Engineer: The target is a carrier domain-containing protein from Betaproteobacteria: MDAGAKQKLREFLKESLGKLGDHKDFSDSDSIFISGRLDSFSMMNLIMYLEESCGVDFSDFDFDVDLVDSVNDIEALVDSRR

The starting nanobody, numbered sequentially rather than by an antibody scheme, is: QVQLVESGGGLVQAGDSLRLSCAASGRTISNLSIGWFRQALGKEREFVAVIDSDGSETYYTDSVKGRFTISRDNAKNTVYLQMNSLKPEDTAVYYCARLLIPPSEDARNPQFYRYWGQGTQVTVSS

Predicted starting complex, target first:
Amino acid sequence: MDAGAKQKLREFLKESLGKLGDHKDFSDSDSIFISGRLDSFSMMNLIMYLEESCGVDFSDFDFDVDLVDSVNDIEALVDSRR
Amino acid sequence: QVQLVESGGGLVQAGDSLRLSCAASGRTISNLSIGWFRQALGKEREFVAVIDSDGSETYYTDSVKGRFTISRDNAKNTVYLQMNSLKPEDTAVYYCARLLIPPSEDARNPQFYRYWGQGTQVTVSS
């Protein structure tokens, strides 16, 4: 995952948090779903974002929340599906 | 493309049992969470049950707990809904679909589902 795509991902997550009233900063290692900062609707939107923007195909598998719980987790998921 | 197909519906009497099947044509569903919904005439589609990809997590709507069992046979690429002690109130078209998020209480919301099948009619006479 290149640095530009990773920065766009951070901005996407920041916007999603902002829609829920959460304006706190986060690091690439911080929990965003298991911590309760984002909800199931935000997770669905993230899945669609990853399909559209990162070319990940979710049509053939489920994932655990663990796989998308931080910027670092999402980067590892995207890189494993390239 | 994923095409889910429901089967096993029919006309039965109250108290009877029926098993529905959900299968895919041209794709495996063994790695997917699958849920069942039903829609009675003139009503909104309602959640019945959901099962995760390995069968370790299941959730049911309250009205079917203890009567319905969702299960899967991944070797046959099929999800089942065993419906026991059927009631006239269970009369509906039954649909299966893929859950996009991990199974939870939010699985009751049809907006998290894709690949809806065509449905199979279940009719329970008194």

Where do they meet?

Analyst: On a largely hydrophobic helical face around target Phe41, Met43 and Met44, and an acidic target loop from Phe58 to Asp64. The nanobody's CDR3 covers the helix, while its CDR1 and Arg98 hold the loop. All structures and binding outcomes here are computed, not measured.

Engineer: Would ordering Leu32Trp give me a better binder than I have now?

Analyst: No, a worse one is predicted. In CDR1, Leu32 rests against target Asp60 and Phe61. With tryptophan there, the complex cannot be modelled reliably, perhaps because the large ring has no room beside the loop. The starting design stays.

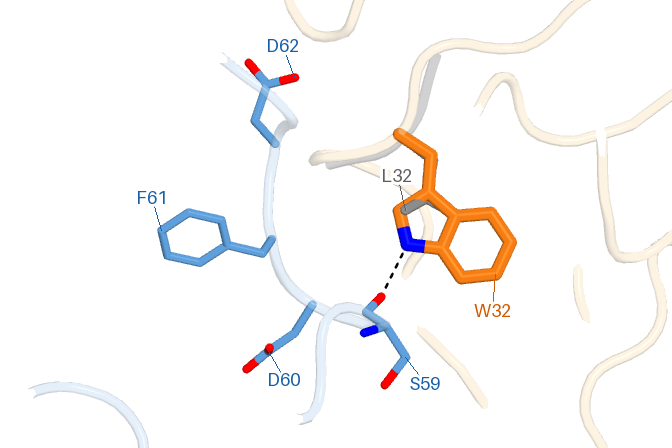
Leu32Trp beside target Asp60 and Phe61, with the old side chain gray, the new one orange and target residues blue. In every panel, a dashed line is a polar contact in that particular model; only those that persist from model to model count as bonds in the text.

Engineer: Is binding impaired by Leu100Met/Gln111Trp?

Analyst: Not at all; it's predicted to be enhanced. Both sit in CDR3. Leu100 only grazes the target, whereas Met100 settles against target Met44 and Ile47. Trp111 keeps glutamine's contact with target Phe41 and adds Met44 and Met48. Binder Arg114 and Tyr115 also join the interface, though Ser33 loses a backbone hydrogen bond. Fuller hydrophobic coverage probably helps, but neither substitution can take sole credit. This becomes the running best.

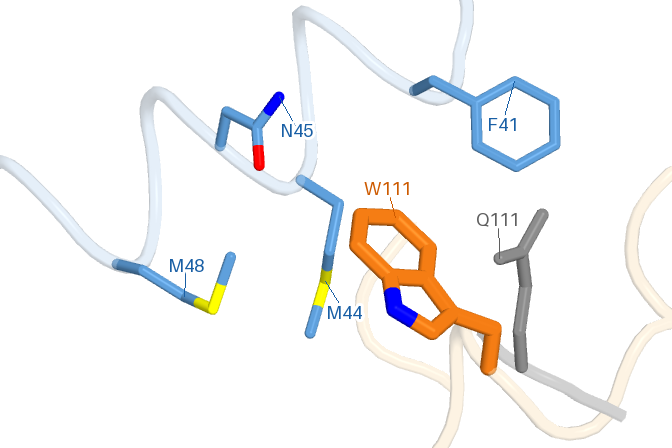
Gln111Trp with target Phe41, Met44 and Met48.

Engineer: Is binding lost with Ser33Ala/Phe112Leu?

Analyst: Yes, predicted binding declines sharply. Alanine lacks the hydroxyl through which CDR1's Ser33 bonds to target Asp62. In CDR3, Leu112 keeps target Phe41 and Met44 but no longer reaches Ser40. Binder Asn31 and Leu32 also lose loop contacts, so both halves of the site are disturbed.

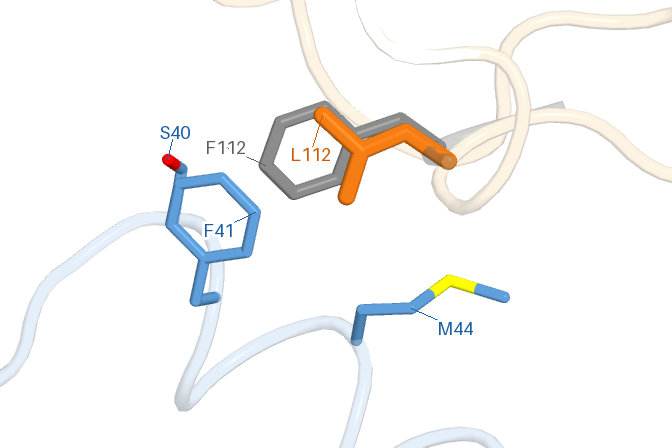
Phe112Leu with target Ser40, Phe41 and Met44.

Engineer: What is the net effect of altering the running best with Ile101Leu/Pro102Leu?

Analyst: A large net loss in predicted binding. Both original CDR3 residues lie against target Met43; Leu101 stays there, but Leu102 moves to target Asp62. Backbone hydrogen bonds rearrange, and binder Met100 leaves target Ile47. Proline's rigid ring and isoleucine's branching may help hold CDR3 in shape.

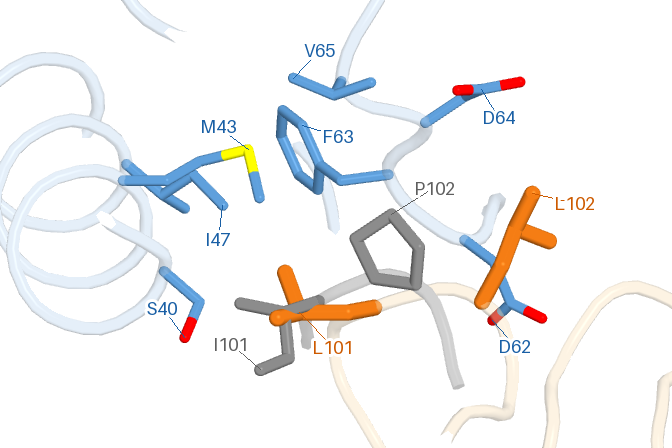
Ile101Leu/Pro102Leu with target Met43, Ile47, Asp62 and Phe63.

Engineer: Would Leu32Tyr/Trp111Asn bind weaker than the running best, or stronger?

Analyst: Much weaker, by the prediction. Leu32 lies on target Asp60 and Phe61, and Trp111 on target Phe41, Met44 and Met48, but the variant has no dependable placement to compare. An aromatic at binder position 32 may again be too bulky, though asparagine could share the blame.

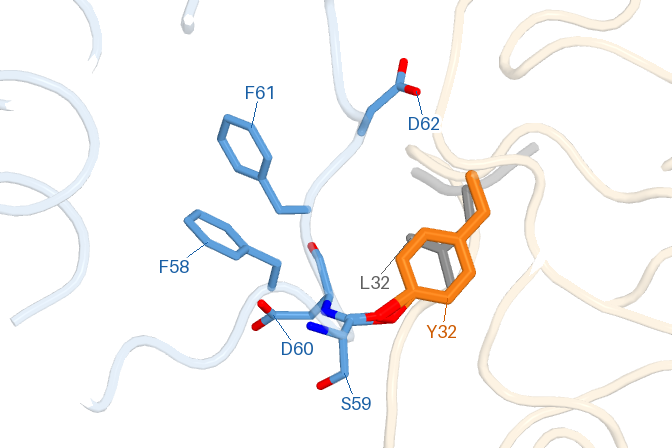
Leu32Tyr with the target loop from Phe58 to Asp62.

Engineer: Would ordering Trp111Leu/Phe112Met give me a better binder?

Analyst: No, a worse one is expected. Leu111 only brushes target Phe41 and Met44 and misses Met48, while Met112 keeps target Ser40 and Phe41 but loses Met44. Both replacements are hydrophobic, which suggests that shape and reach also matter on this helix.

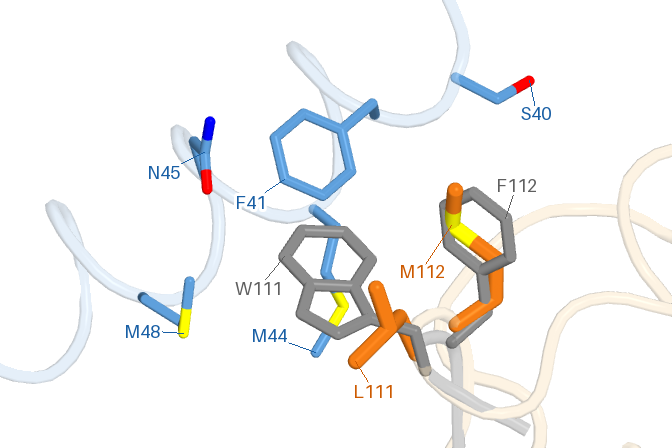
Trp111Leu/Phe112Met with target Ser40, Phe41, Met44 and Met48.

Engineer: Is binding impaired by Asp52Ser/Trp111Gln?

Analyst: No, it's predicted to be preserved, and the running best stays. Position 52 in CDR2 makes no lasting contact either way. Gln111 keeps only target Phe41, while binder Ser33 regains its backbone hydrogen bond to target Asp62. Tryptophan's extra contacts may therefore be worth little, unless Ser52 or the recovered bond compensates.

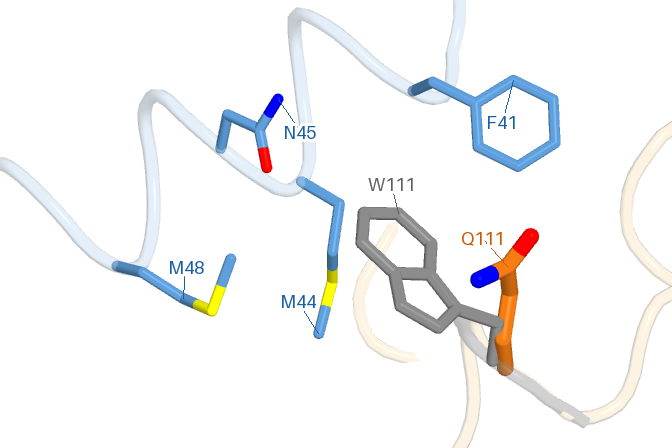
Trp111Gln with target Phe41, Met44 and Met48.

Engineer: Is binding lost with Met100Phe?

Analyst: Yes, modelled binding declines. Phenylalanine touches target Met44 and Ile47 just as methionine does, but neighboring binder Ile101 loses target Met43. A flexible chain may fit here without displacing its neighbor, where a rigid ring cannot.

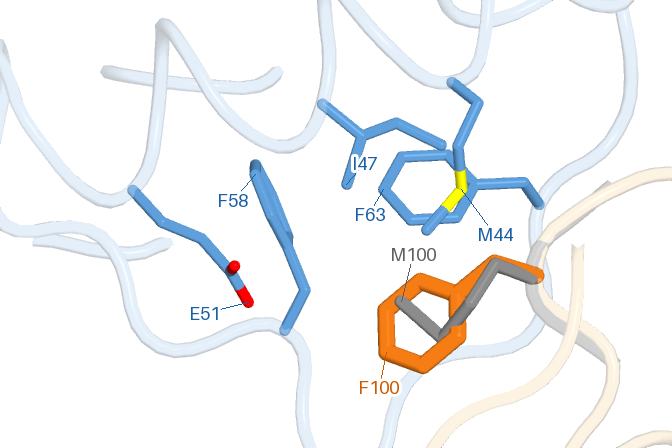
Met100Phe with target Met44, Ile47 and Phe63.

Engineer: What is the net effect of Leu32Thr/Phe112Leu?

Analyst: A large predicted loss. The step shrinks the binder side chain on target Asp60 and Phe61, along with the one on target Ser40, Phe41 and Met44. No trustworthy arrangement emerges, so thinner packing at both patches is only a plausible explanation.

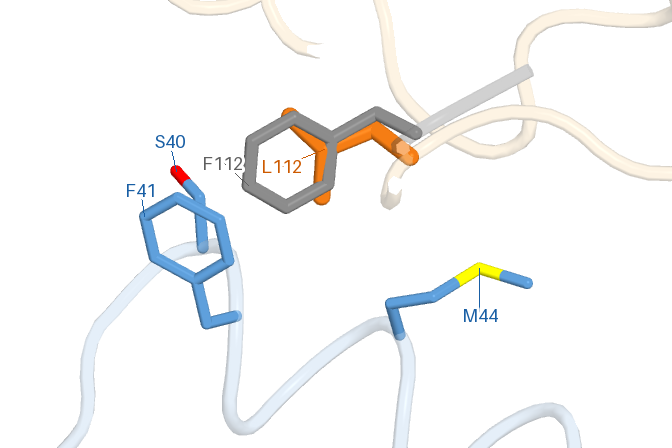
Phe112Leu beside target Ser40, Phe41 and Met44.

Engineer: Would Ser53Pro/Pro102Gly bind weaker than the running best, or stronger?

Analyst: Weaker, most likely, as modelled. In CDR2, proline removes Ser53's hydrogen bond to target Asp62. Gly102 gives up target Met43 and merely skims Asp62 and Phe63. New loop contacts appear elsewhere, but binder Met100 and Asp106 lose packing on the helix. Glycine may also leave CDR3 too flexible.

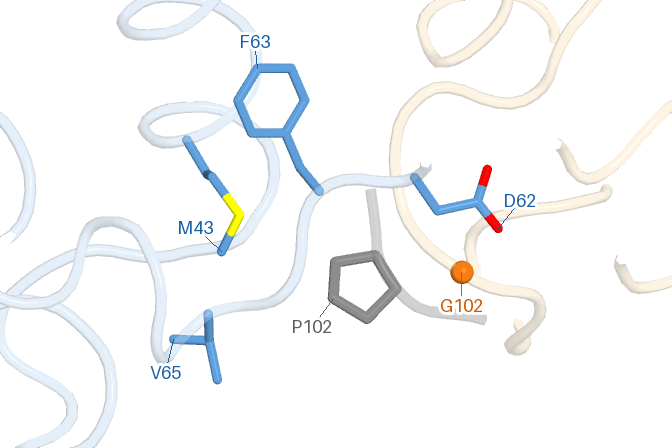
Pro102Gly with target Met43, Asp62 and Phe63.

Engineer: Would ordering Arg27Val/Asp106Ser give me a better binder?

Analyst: Yes, a better one is predicted. CDR1's Arg27 by now hardly reaches target Ser59, whereas valine sits against target Asp60. In CDR3, Ser106 keeps aspartate's hydrogen bond to target Ser40 without bringing a negative charge to an acidic target. Binder Arg98 gains a bond to target Ser59's backbone, although binder Leu32, Ser33 and Met100 lose contacts. Either substitution could be responsible, and both enter the running best.

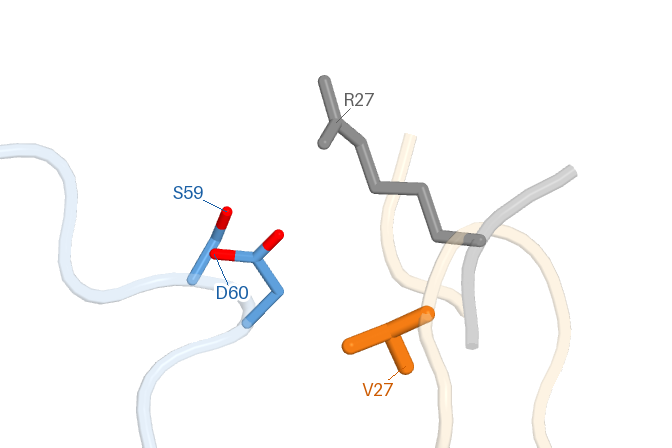
Arg27Val with target Ser59 and Asp60.

Engineer: Is binding impaired by Trp111Glu?

Analyst: Yes, severely impaired in the prediction. Tryptophan covers target Phe41, Met44 and Met48, while glutamate scarcely meets the first two. Since similarly sized glutamine is tolerated in an earlier pairing, the likely problem is negative charge against a hydrophobic patch.

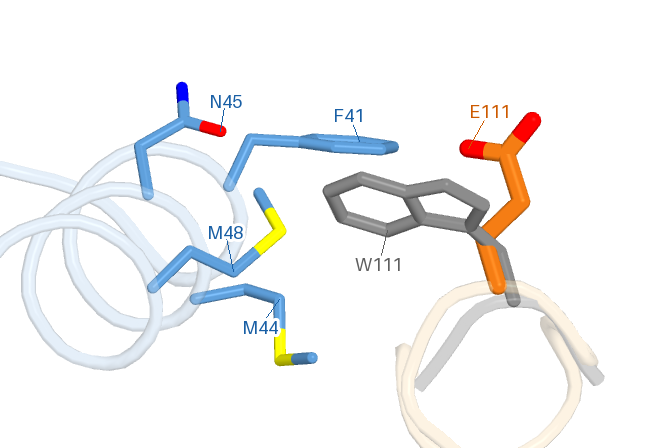
Trp111Glu with target Phe41, Met44 and Met48.

Engineer: Is binding lost with Arg98Ser/Ser106Thr?

Analyst: Yes, computed binding falls steeply, and the nanobody cannot be placed with confidence. CDR3's Arg98 hydrogen-bonds to the backbone of target Phe58, Ser59 and Phe61, a span serine is too short to cover. That seems the likelier cause, but threonine might also disturb Ser106's bond to target Ser40.

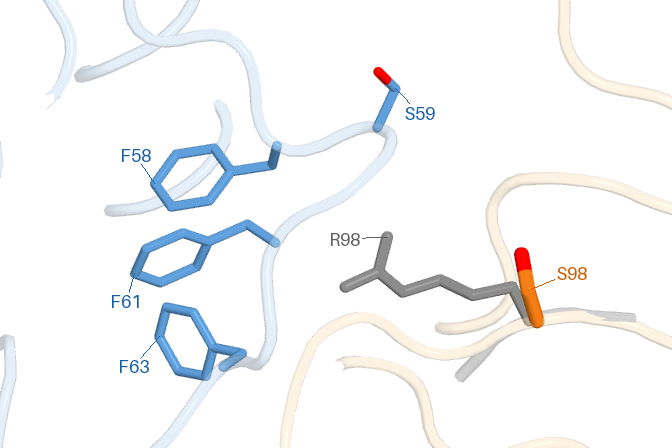
Arg98Ser laid onto the earlier design's pose, with target Phe58, Ser59 and Phe61.

Engineer: What is the net effect of Ile101Trp?

Analyst: A large net loss is predicted. Ile101 nestles against target Met43 and Met44, and tryptophan yields no reliable complex. This position in the middle of the interface probably lacks room for so big a ring.

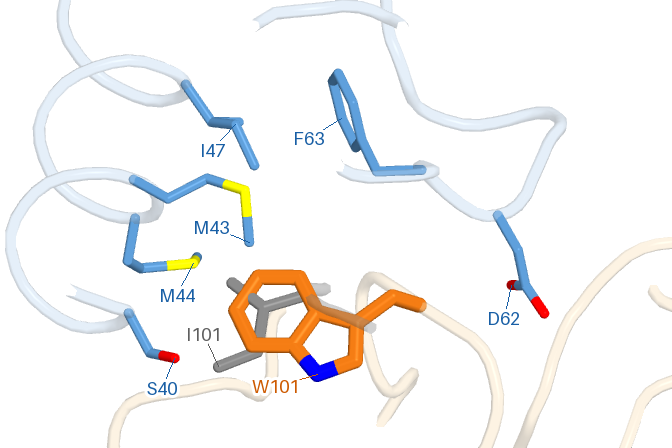
Ile101Trp with target Met43, Met44 and Ile47.

Engineer: Would Pro102Leu/Ser106Thr bind weaker than the running best, or stronger?

Analyst: Far weaker is the expectation. Pro102 lies against target Met43 and Phe63; leucine instead meets target Asp62 and bonds backbone to backbone with Phe63. Thr106 loses the hydrogen bond to target Ser40. Binder Leu32 and Ser33 gain loop contacts while Val27 loses its own. Those gains apparently cannot replace the hold on the helix.

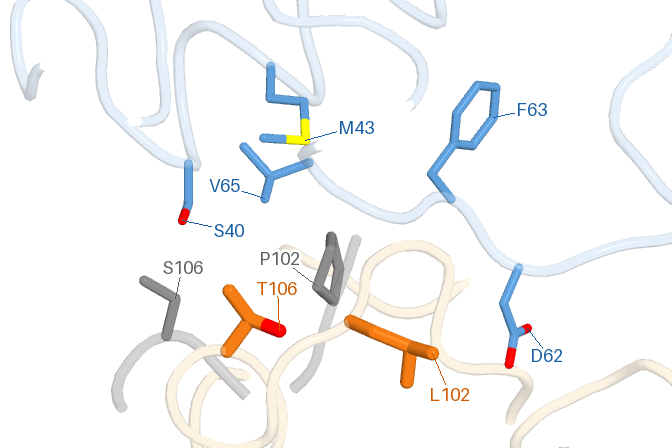
Pro102Leu/Ser106Thr with target Ser40, Met43, Asp62 and Phe63.

Engineer: Would ordering Ser33Arg give me a better binder?

Analyst: Yes, a better binder is predicted. Ser33 has no stable contact in the running best. Arginine forms salt bridges with target Asp62 and Asp64, a backbone hydrogen bond with Asp62, and a bond to Phe63's backbone. Binder Arg98 regains its salt bridge to target Asp62, though it and binder Ser53 each lose a hydrogen bond. A long, positive side chain appears well suited to this acidic loop, and it is carried forward.

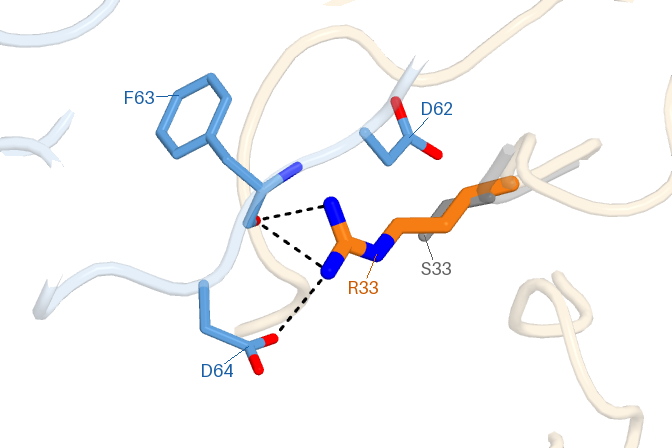
Ser33Arg with target Asp62, Phe63 and Asp64.

Engineer: Is binding impaired by Arg98Val/Pro102Arg?

Analyst: Yes, predicted binding is greatly impaired, with no credible bound structure. Valine cannot reproduce Arg98's bonds to the backbone of target Phe58 and Phe61, or its salt bridge with Asp62. Arg102 replaces a compact ring tucked among target Met43, Phe63, Asp64 and Val65. Either change might suffice, and neither is kept.

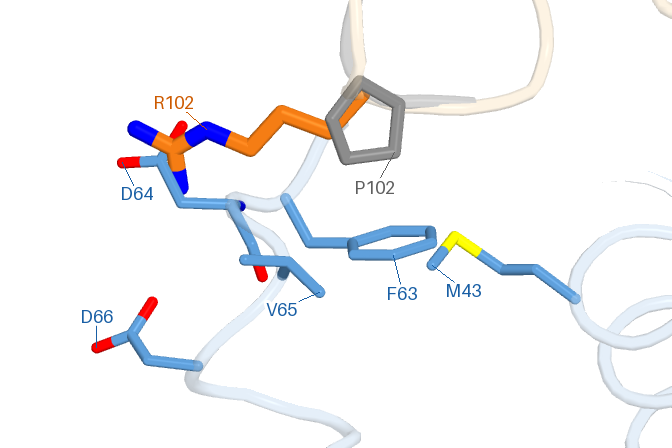
Pro102Arg laid onto the earlier design's pose, with target Met43, Phe63, Asp64 and Val65.

Engineer: Which design comes out best overall?

Analyst: The one carrying Arg27Val/Ser33Arg/Leu100Met/Asp106Ser/Gln111Trp, which has a confidently modelled interface and is predicted to bind far better than the start: QVQLVESGGGLVQAGDSLRLSCAASGVTISNLRIGWFRQALGKEREFVAVIDSDGSETYYTDSVKGRFTISRDNAKNTVYLQMNSLKPEDTAVYYCARLMIPPSESARNPWFYRYWGQGTQVTVSS

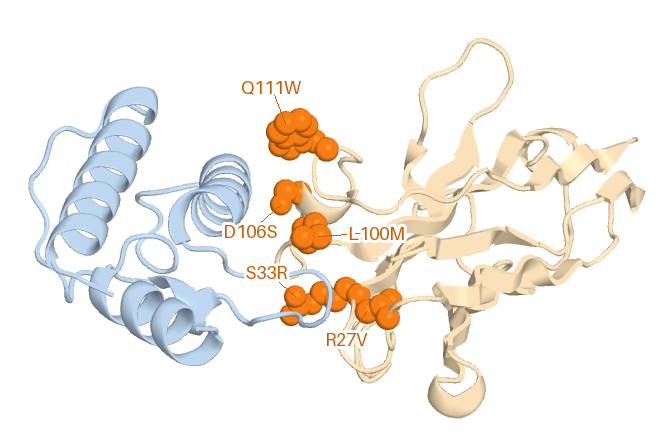
The final complex, with the target pale blue, the binder pale orange and side chains that differ from the start as orange spheres.

Engineer: So what does this target want from a binder?

Analyst: At the acidic loop, the predictions favor long, positive hydrogen-bond donors: binder Arg33 and Arg98 engage both its carboxylates and its backbone. Ser33Arg is the only gain traced to a single substitution. Beside them, modest aliphatic side chains, Val27 and Leu32, rest on the loop.

At the helix, they favor hydrophobic residues of fitting shape: flexible Met100, branched Ile101, rigid Pro102 and aromatic Phe112 on the binder, although the last two are only ever changed in pairs. Binder Ser106 supplies a small, neutral partner for target Ser40, and binder Arg114 pairs with target Glu51. Binder position 111 takes tryptophan or apparently glutamine, and in the final design touches only target Phe41.

On the binder, the predictions argue against bulky aromatics at 32, 100 and 101, negative charge at 111, and giving up Arg98, Pro102 or Phe112.